# Nanobody mutations against an HNH domain-containing protein

A tryptophan, with its broad aromatic ring, sits on a helix of our target, an HNH domain-containing protein from Pseudomonadota. The binder is a 123-residue nanobody, whose variable loops are called CDR1, CDR2 and CDR3.

Target sequence, possibly a single domain: MGLKRTEHFGVCTCCGRNTALTFHHLIPRKLHRRTAFKKKYSREELNQGIAVCRSCHNGIHDLYTEMQLAKQFASLTALLADPALQLHFAWVAKQK

Starting nanobody: EVQLVESGGRLVRTGGSLRLSCAASGFTISSALMGWFRQAPGKEREVVAAIDPDGGTTTHASFVKGRFTISRDNAKNTVYLQMNSLKPEDTAVYYCAALRRRRSTGGKLLLYWGQGTQVTVSS

Modelled complex:
């Protein structure tokens, strides 16, 4: 799973730059082994994610803990609606 | 204490121009990613423009394409939004925001807001 996501290039889902991409699990992977998450979500739902550049990915984790991301930001729509992330993604969009 | 105070919002006609100001205190704007957001009634806040800490890189939302320009004056510790060719759809409360790292929070990013200033664009 993580091994096949290295060295992907394309459009970052968050900032729109055409650059090297990483994969952000909408429900962070550290939580997938917890019983509460296994009961609540299918394997397919737990594996949902978005392709984002390193700078956008770092900002997501700089702003929010894994549990906050799972509880409040488990969708692309929620991530894109957040004012702090919007400001960060807009700034990243102008980086090389 | 960090404060952001917006001013300059008012009623203008379609096609008009307006400049918003955001006076910052409690930090130097060159230490933060500064931005403008807007919120129309019943909608979520959305980013309008951002300027990096160095002032050399600006970003504008596609929906303002060429009509709005963010700028700053470091001597006055103030950020501006020049708004030209205003449309009724630009009617919103406009907020100044600062995204900065604080050492007291372990280097986490924190977002600070101003109180907002109302812009109304009439037909």
């Amino acid at each position: 799973m993580g091994l096949k996501r290295t060295e992907h290039f394309g459009v970052c889902t968050c900032c729109g730059r055409n650059t090297a991409l990483t994969f952000h699990h909408l429900i962070p992977r550290k939580l997938h082994r917890r019983t509460a998450f296994k009961k609540k979500y299918s394997r397919e739902e737990l594996n949902q994610g978005i392709a984002v550049c390193r700078s956008c990915h770092n900002g997501i984790h700089d702003l929010y803990t894994e549990m906050q991301l799972a509880k409040q930001f488990a969708s692309l729509t929620a991530l894109l609606a957040d004012p702090a992330l919007q400001l960060h993604f807009a700034w990243v969009a102008k980086q090389k | 204490e960090v404060q952001l105070v917006e001013s300059g919002g008012r009623l203008v006609r379609t096609g008009g121009s307006l400049r918003l100001s955001c006076a910052a205190s409690g930090f130097t704007i060159s230490s933060a990613l500064m931005g403008w957001f807007r919120q129309a009634p019943g909608k979520e806040r959305e980013v309008v423009a951002a300027i990096d800490p160095d002032g050399g890189t600006t970003t504008h939302a596609s929906f303002v394409k060429g009509r709005f320009t963010i700028s700053r004056d470091n001597a006055k510790n103030t950020v501006y939004l020049q708004m030209n060719s205003l449309k009724p759809e630009d009617t919103a409360v406009y907020y100044c925001a600062a995204l900065r790292r604080r050492r007291s929070t372990g280097g986490k990013l924190l977002l600070y807001w101003g109180q907002g200033t109302q812009v109304t664009v009439s037909s």

All structures and outcomes here come from computation, not measurement. Numbering is sequential along each chain and follows no antibody scheme. Every mutation is in the nanobody, and each round is compared with the working design, the best so far. At first that is the starting nanobody, which has no reliable placement on the target.

## Arginine 101 to lysine

Should we expect arginine 101 to lysine to leave binding intact, or change it? The prediction leaves it about intact. This CDR3 swap keeps a positive charge on a long side chain. Neither version is placed reliably, so their contacts cannot be compared.

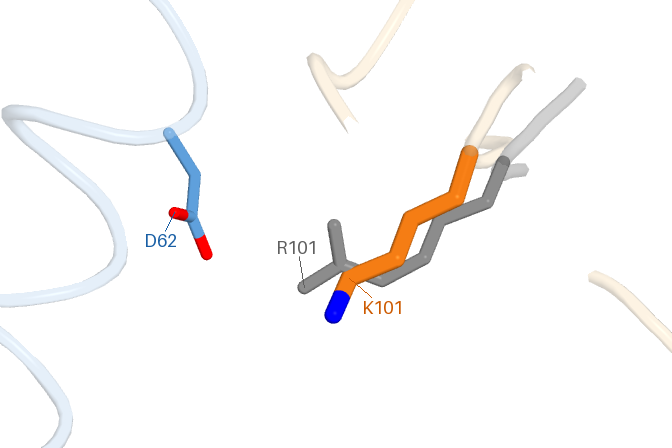
Arginine 101 to lysine, with the old side chain in gray, the new one in orange and the target's Asp62 in blue. The close-ups each come from a single predicted structure, whose polar contacts are dashed; only those that persist from model to model count as bonds in the text.

## Glycine 35 to aspartate, threonine 59 to glutamine

Does pairing glycine 35 to aspartate with threonine 59 to glutamine do anything to binding? Yes, it is predicted to weaken it. CDR1 gains a charge where there was no side chain, and CDR2 gains a longer polar group. No dependable contacts explain the loss, and either mutation could be responsible.

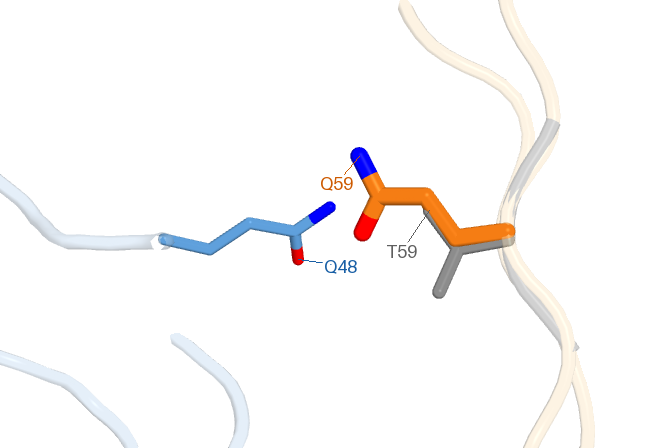
Threonine 59 to glutamine near the target's Gln48, with the old binder laid onto the new pose.

## Arginine 102 to asparagine

Does arginine 102 to asparagine improve or worsen binding? Neither; the computed effect looks neutral. One of a run of CDR3 arginines becomes shorter and uncharged. Placement stays uncertain, but this charge appears dispensable in the starting design.

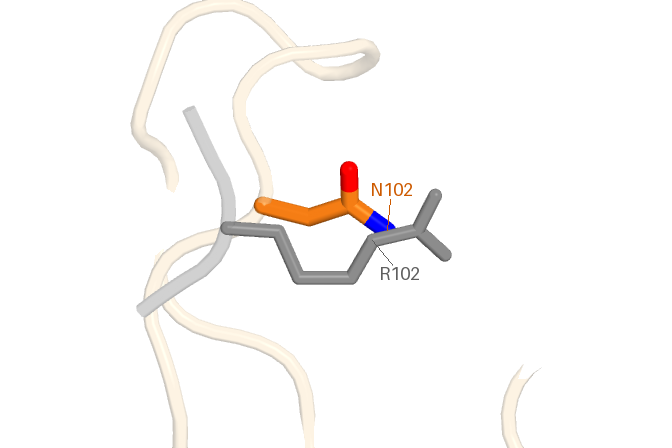
Arginine 102 to asparagine, with no target residue close enough to draw.

## Leucine 99 to aspartate

Does the nanobody bind better with leucine 99 to aspartate? No, it is predicted to bind worse. A hydrophobic side chain near the start of CDR3 becomes small and charged. Losing leucine's nonpolar bulk may be the cost, though there is no trustworthy pose to confirm it.

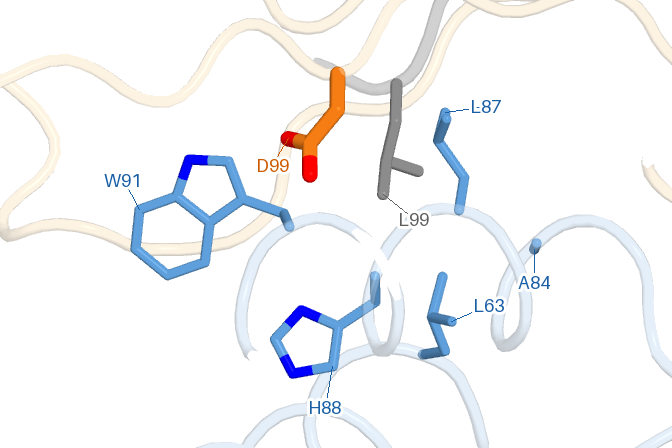
Leucine 99 to aspartate, with the target's Leu63, Ala84, Leu87, His88 and Trp91.

## Threonine 57 to serine, threonine 105 to alanine

Is threonine 57 to serine, together with threonine 105 to alanine, deleterious to binding? No, the pair is modelled as neutral. This variant can be placed on the target: Ser57 in CDR2 grazes the target's Lys94, while Ala105 in CDR3 has no consistent partner. The clearer placement brings no advantage, and neither mutation is kept.

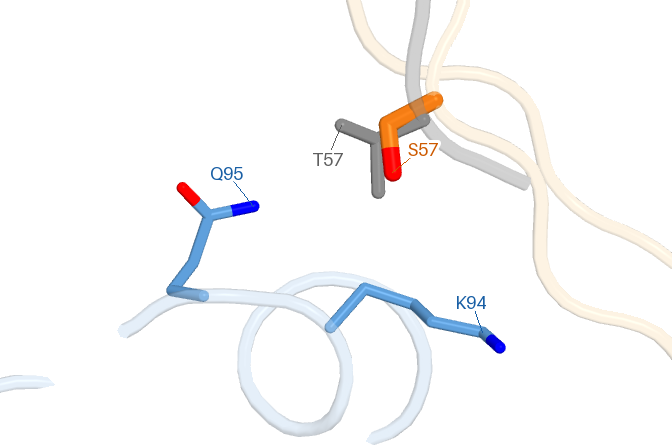
Threonine 57 to serine, with the target's Lys94 and Gln95.

## Leucine 99 to threonine

Is binding gained or reduced with leucine 99 to threonine? Reduced, by prediction. There are no firm contacts to read at this CDR3 position. Threonine is uncharged, however, which suggests that aspartate's charge was not the whole problem: both are smaller and more polar than leucine.

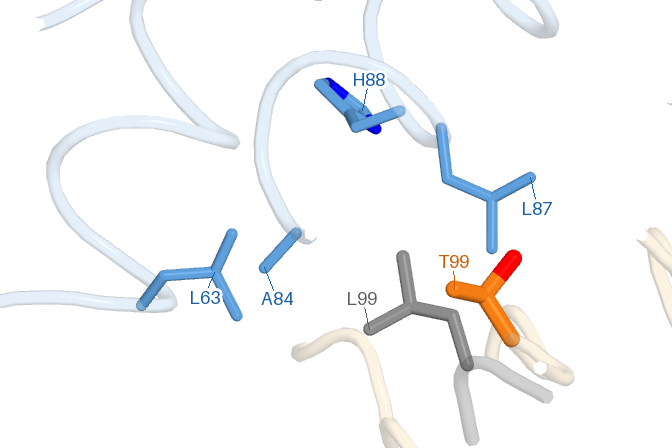
Leucine 99 to threonine, with the target's Leu63, Ala84, Leu87 and His88.

## Leucine 99 to valine, arginine 101 to alanine

Should we expect leucine 99 to valine and arginine 101 to alanine to change binding? Yes, the predicted change is for the worse. Valine is hydrophobic but shorter than leucine, and alanine removes a charge from CDR3. Lost reach or lost charge could each matter, and the unresolved pose cannot separate them.

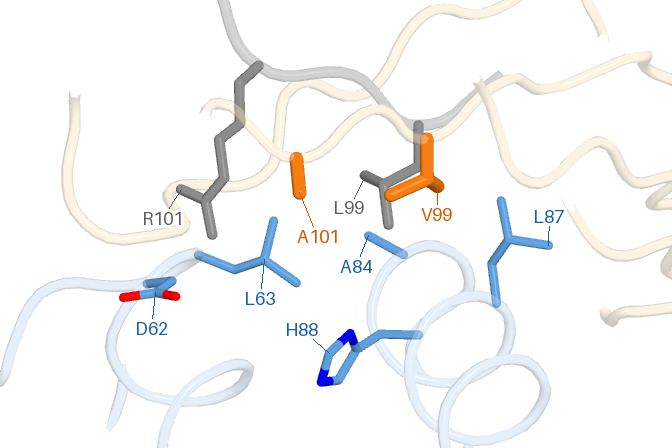
Leucine 99 to valine and arginine 101 to alanine, with the target's Asp62, Leu63, Ala84, Leu87 and His88.

## Threonine 57 to aspartate, arginine 101 to lysine

Do threonine 57 to aspartate and arginine 101 to lysine do anything to binding? Not really; the prediction is neutral. The variant has a credible pose, yet neither Asp57 in CDR2 nor Lys101 in CDR3 keeps in contact with the target. The starting nanobody remains the working design.

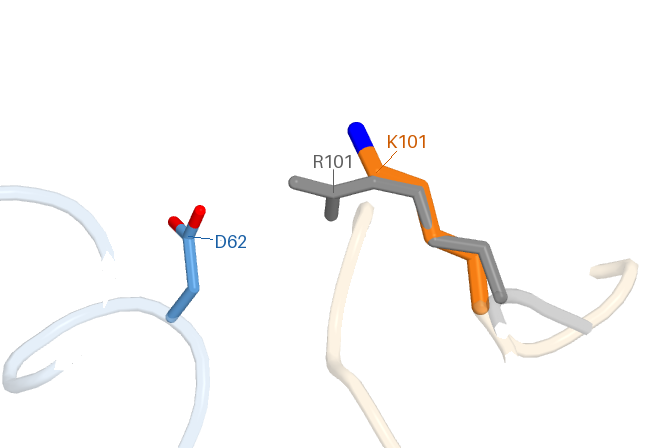
Arginine 101 to lysine, with the target's Asp62.

## Lysine 108 to arginine

Does lysine 108 to arginine improve or worsen binding? It is predicted to improve it. The previously uncertain placement becomes well defined, with Arg108 in CDR3 hydrogen bonding to the backbone of the target's His61. Arginine keeps the positive charge and offers more hydrogen-bond donors, which may suit a backbone carbonyl. The mutation enters the working design.

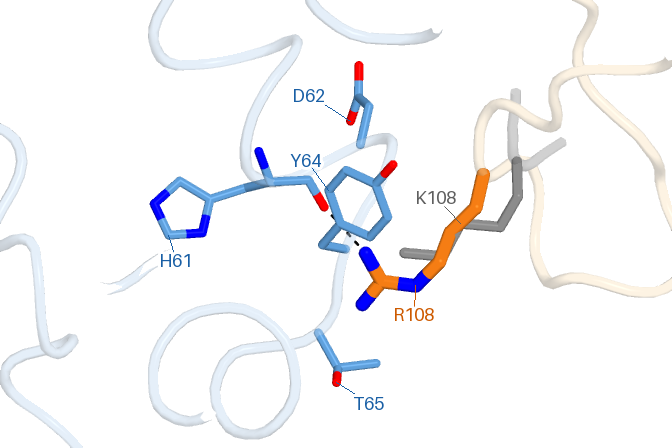
Lysine 108 to arginine, with the target's His61, Asp62, Tyr64 and Thr65.

## Leucine 33 to arginine, leucine 111 to alanine

Does the nanobody bind better with leucine 33 to arginine and leucine 111 to alanine? No, modelled binding is worse. Beforehand, Leu33 in CDR1 rests against the target's Leu87 and Trp91, and Leu111 in CDR3 against its Pro83 and Ala84. Afterwards the pose is unreliable. A charge on one nonpolar patch, or less coverage of the other, could account for the loss.

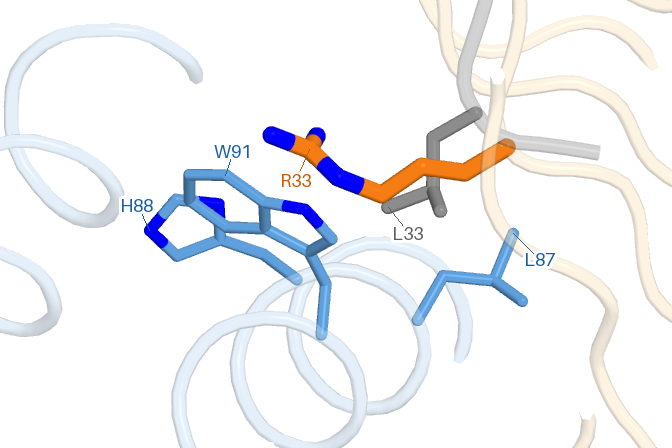
Leucine 33 to arginine, with the target's Leu87, His88 and Trp91.

## Proline 53 to serine, arginine 108 to lysine

Is proline 53 to serine, combined with arginine 108 to lysine, deleterious? No, predicted binding is about the same. Position 53 in CDR2 has no lasting target contact either way. Lys108 retains the hydrogen bond to the target's His61 backbone and also leans on its Asp62. Arginine is therefore not essential to that bond, at least alongside Ser53, and the bond alone cannot explain its earlier advantage. The working design keeps Pro53 and Arg108.

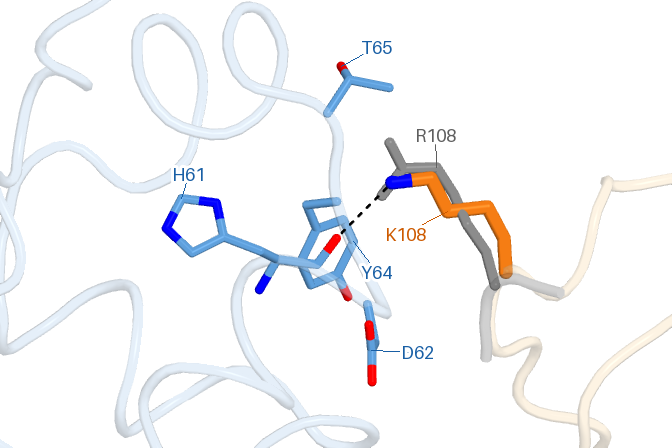
Arginine 108 to lysine, with the target's His61, Asp62, Tyr64 and Thr65.

## Proline 53 to arginine, threonine 59 to valine

Is binding gained or reduced with proline 53 to arginine and threonine 59 to valine? Gained, by a large predicted margin, and both CDR2 mutations are carried forward.

Thr59 hydrogen bonds to the backbone of the target's Ala90 and lies against Ala90 and Lys94. Valine, with a methyl in place of the hydroxyl, gives up the bond but keeps the packing, which may suit alanine and the hydrocarbon stem of lysine. Arg53, like the proline, has no consistent target partner, though it could alter the loop's shape.

Elsewhere, the nanobody's Arg108 gains contact with the target's Leu63, while framework Val47 loses its backbone hydrogen bond and packing with the target's Gln86. The fit seems to shift, and neither mutation can take the credit alone.

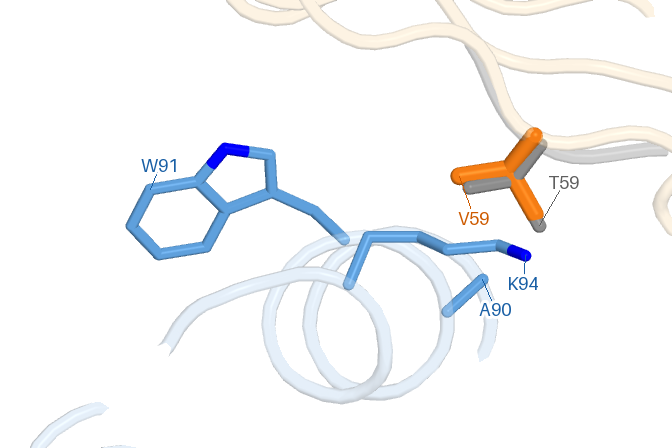
Threonine 59 to valine, with the target's Ala90, Trp91 and Lys94.

## Leucine 110 to valine

Should we expect leucine 110 to valine to leave binding intact, or change it? Change it for the better, according to the prediction. Leu110 in CDR3 only brushes the target's Leu63, and valine makes no persistent contact, so contacts do not explain the gain. Valine branches close to the backbone and might steady the loop. It joins the working design.

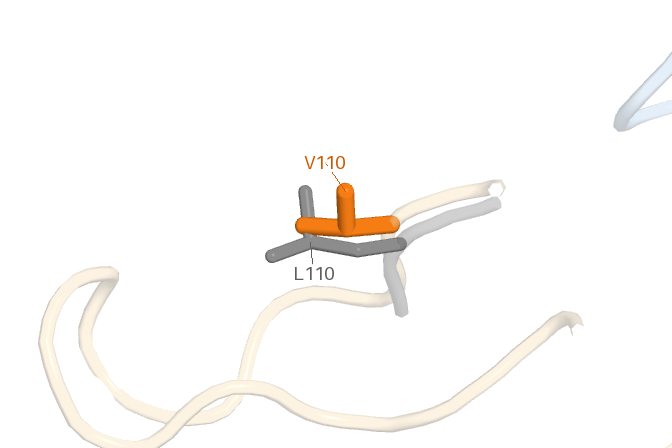
Leucine 110 to valine, with no target residue near enough to draw.

## Leucine 111 to aspartate

Does leucine 111 to aspartate do anything to binding at all? Yes, it greatly weakens predicted binding. This CDR3 leucine covers the target's Pro83 and Ala84, and with aspartate the nanobody can no longer be placed reliably. Burying a carboxylate against nonpolar side chains is probably costly, as is losing leucine's bulk, which the earlier alanine also lacked.

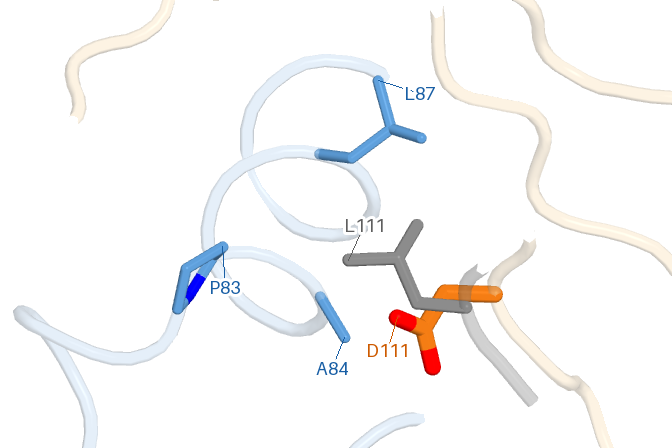
Leucine 111 to aspartate, with the target's Pro83, Ala84 and Leu87.

## Arginine 101 to tryptophan, arginine 108 to asparagine

Do arginine 101 to tryptophan and arginine 108 to asparagine improve or worsen binding? They are predicted to worsen it sharply. In the working design, Arg101 forms a salt bridge with the target's Asp62, while Arg108 bonds to its His61 backbone and lies against its Leu63. The variant has no dependable pose. Removing two positive CDR3 charges near an aspartate is a plausible cause, as is tryptophan's bulk, but neither mutation is tested alone.

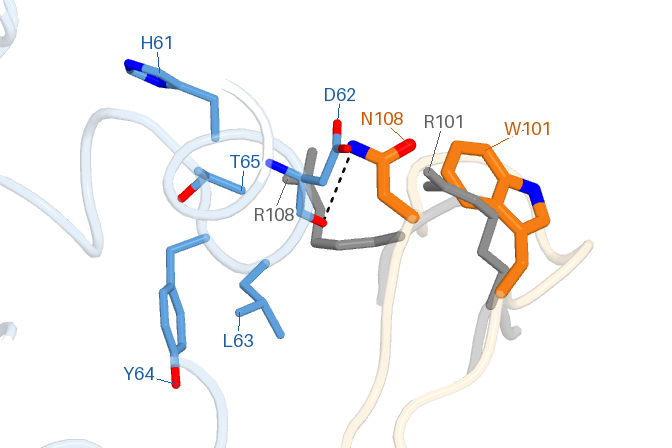
Arginine 101 to tryptophan and arginine 108 to asparagine, with the target's His61, Asp62, Leu63, Tyr64 and Thr65.

## Leucine 99 to tyrosine

Does the nanobody bind better with leucine 99 to tyrosine? No, computed binding is far worse. Leu99 in CDR3 lightly contacts the target's Leu63, Ala84, Leu87 and His88, and with tyrosine the placement becomes uncertain. The ring may be too large for this space. Since smaller replacements also fare poorly, the position seems to favor leucine's combination of size and hydrophobicity.

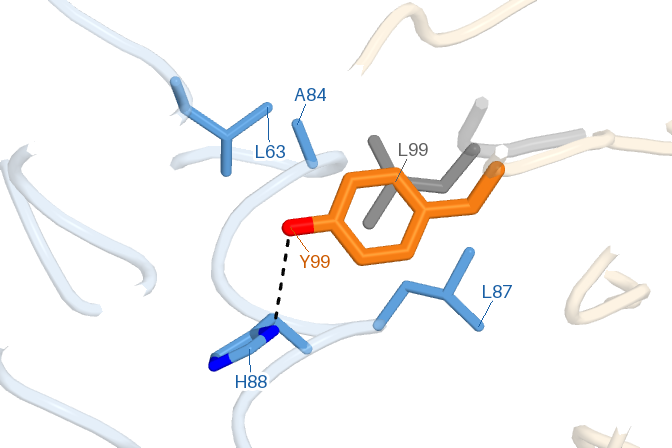
Leucine 99 to tyrosine, with the target's Leu63, Ala84, Leu87 and His88.

## What this target wants from a binder

The best design carries proline 53 to arginine, threonine 59 to valine, lysine 108 to arginine and leucine 110 to valine. It is predicted to bind far better than the start, with a confidently modelled interface.

Its sequence: EVQLVESGGRLVRTGGSLRLSCAASGFTISSALMGWFRQAPGKEREVVAAIDRDGGTTVHASFVKGRFTISRDNAKNTVYLQMNSLKPEDTAVYYCAALRRRRSTGGRLVLYWGQGTQVTVSS

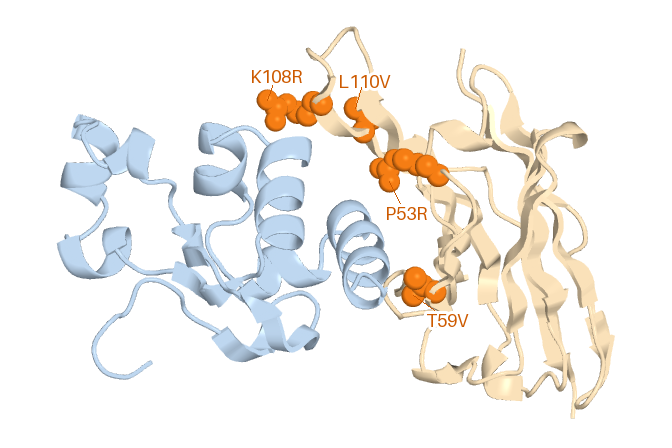
The whole final complex, with the target in pale blue, the binder in pale orange and side chains that differ from the start as orange spheres.

The predictions favor mostly nonpolar side chains over the target's helical surface. The nanobody's Leu33 meets the target's Leu87 and Trp91, Leu111 covers its Pro83 and Ala84, and Val59 rests on its Ala90 and Lys94. Framework aromatics take part too, with Phe37 against the target's Pro83 and Leu87, and Trp113 against Pro83. From CDR2, Asp52 contacts the target's Trp91 and Thr57 its Lys94.

Around the target's His61, Asp62 and Leu63, the predictions favor long, positive side chains. The nanobody's Arg101 supplies the salt bridge and Arg108 the bond to the His61 backbone, which lysine can also make. Its Leu109 adds a backbone-to-backbone hydrogen bond with Asp62 and nestles against Asp62 and Leu63.

The predictions also favor keeping the nanobody's Leu99 and Val110, and Arg53 together with Val59, although positions 99, 110 and 53 make little or no direct contact. They argue against polar or bulky replacements at 99, aspartate at 111, arginine at 33 combined with alanine at 111, and giving up the charges at 101 and 108 together.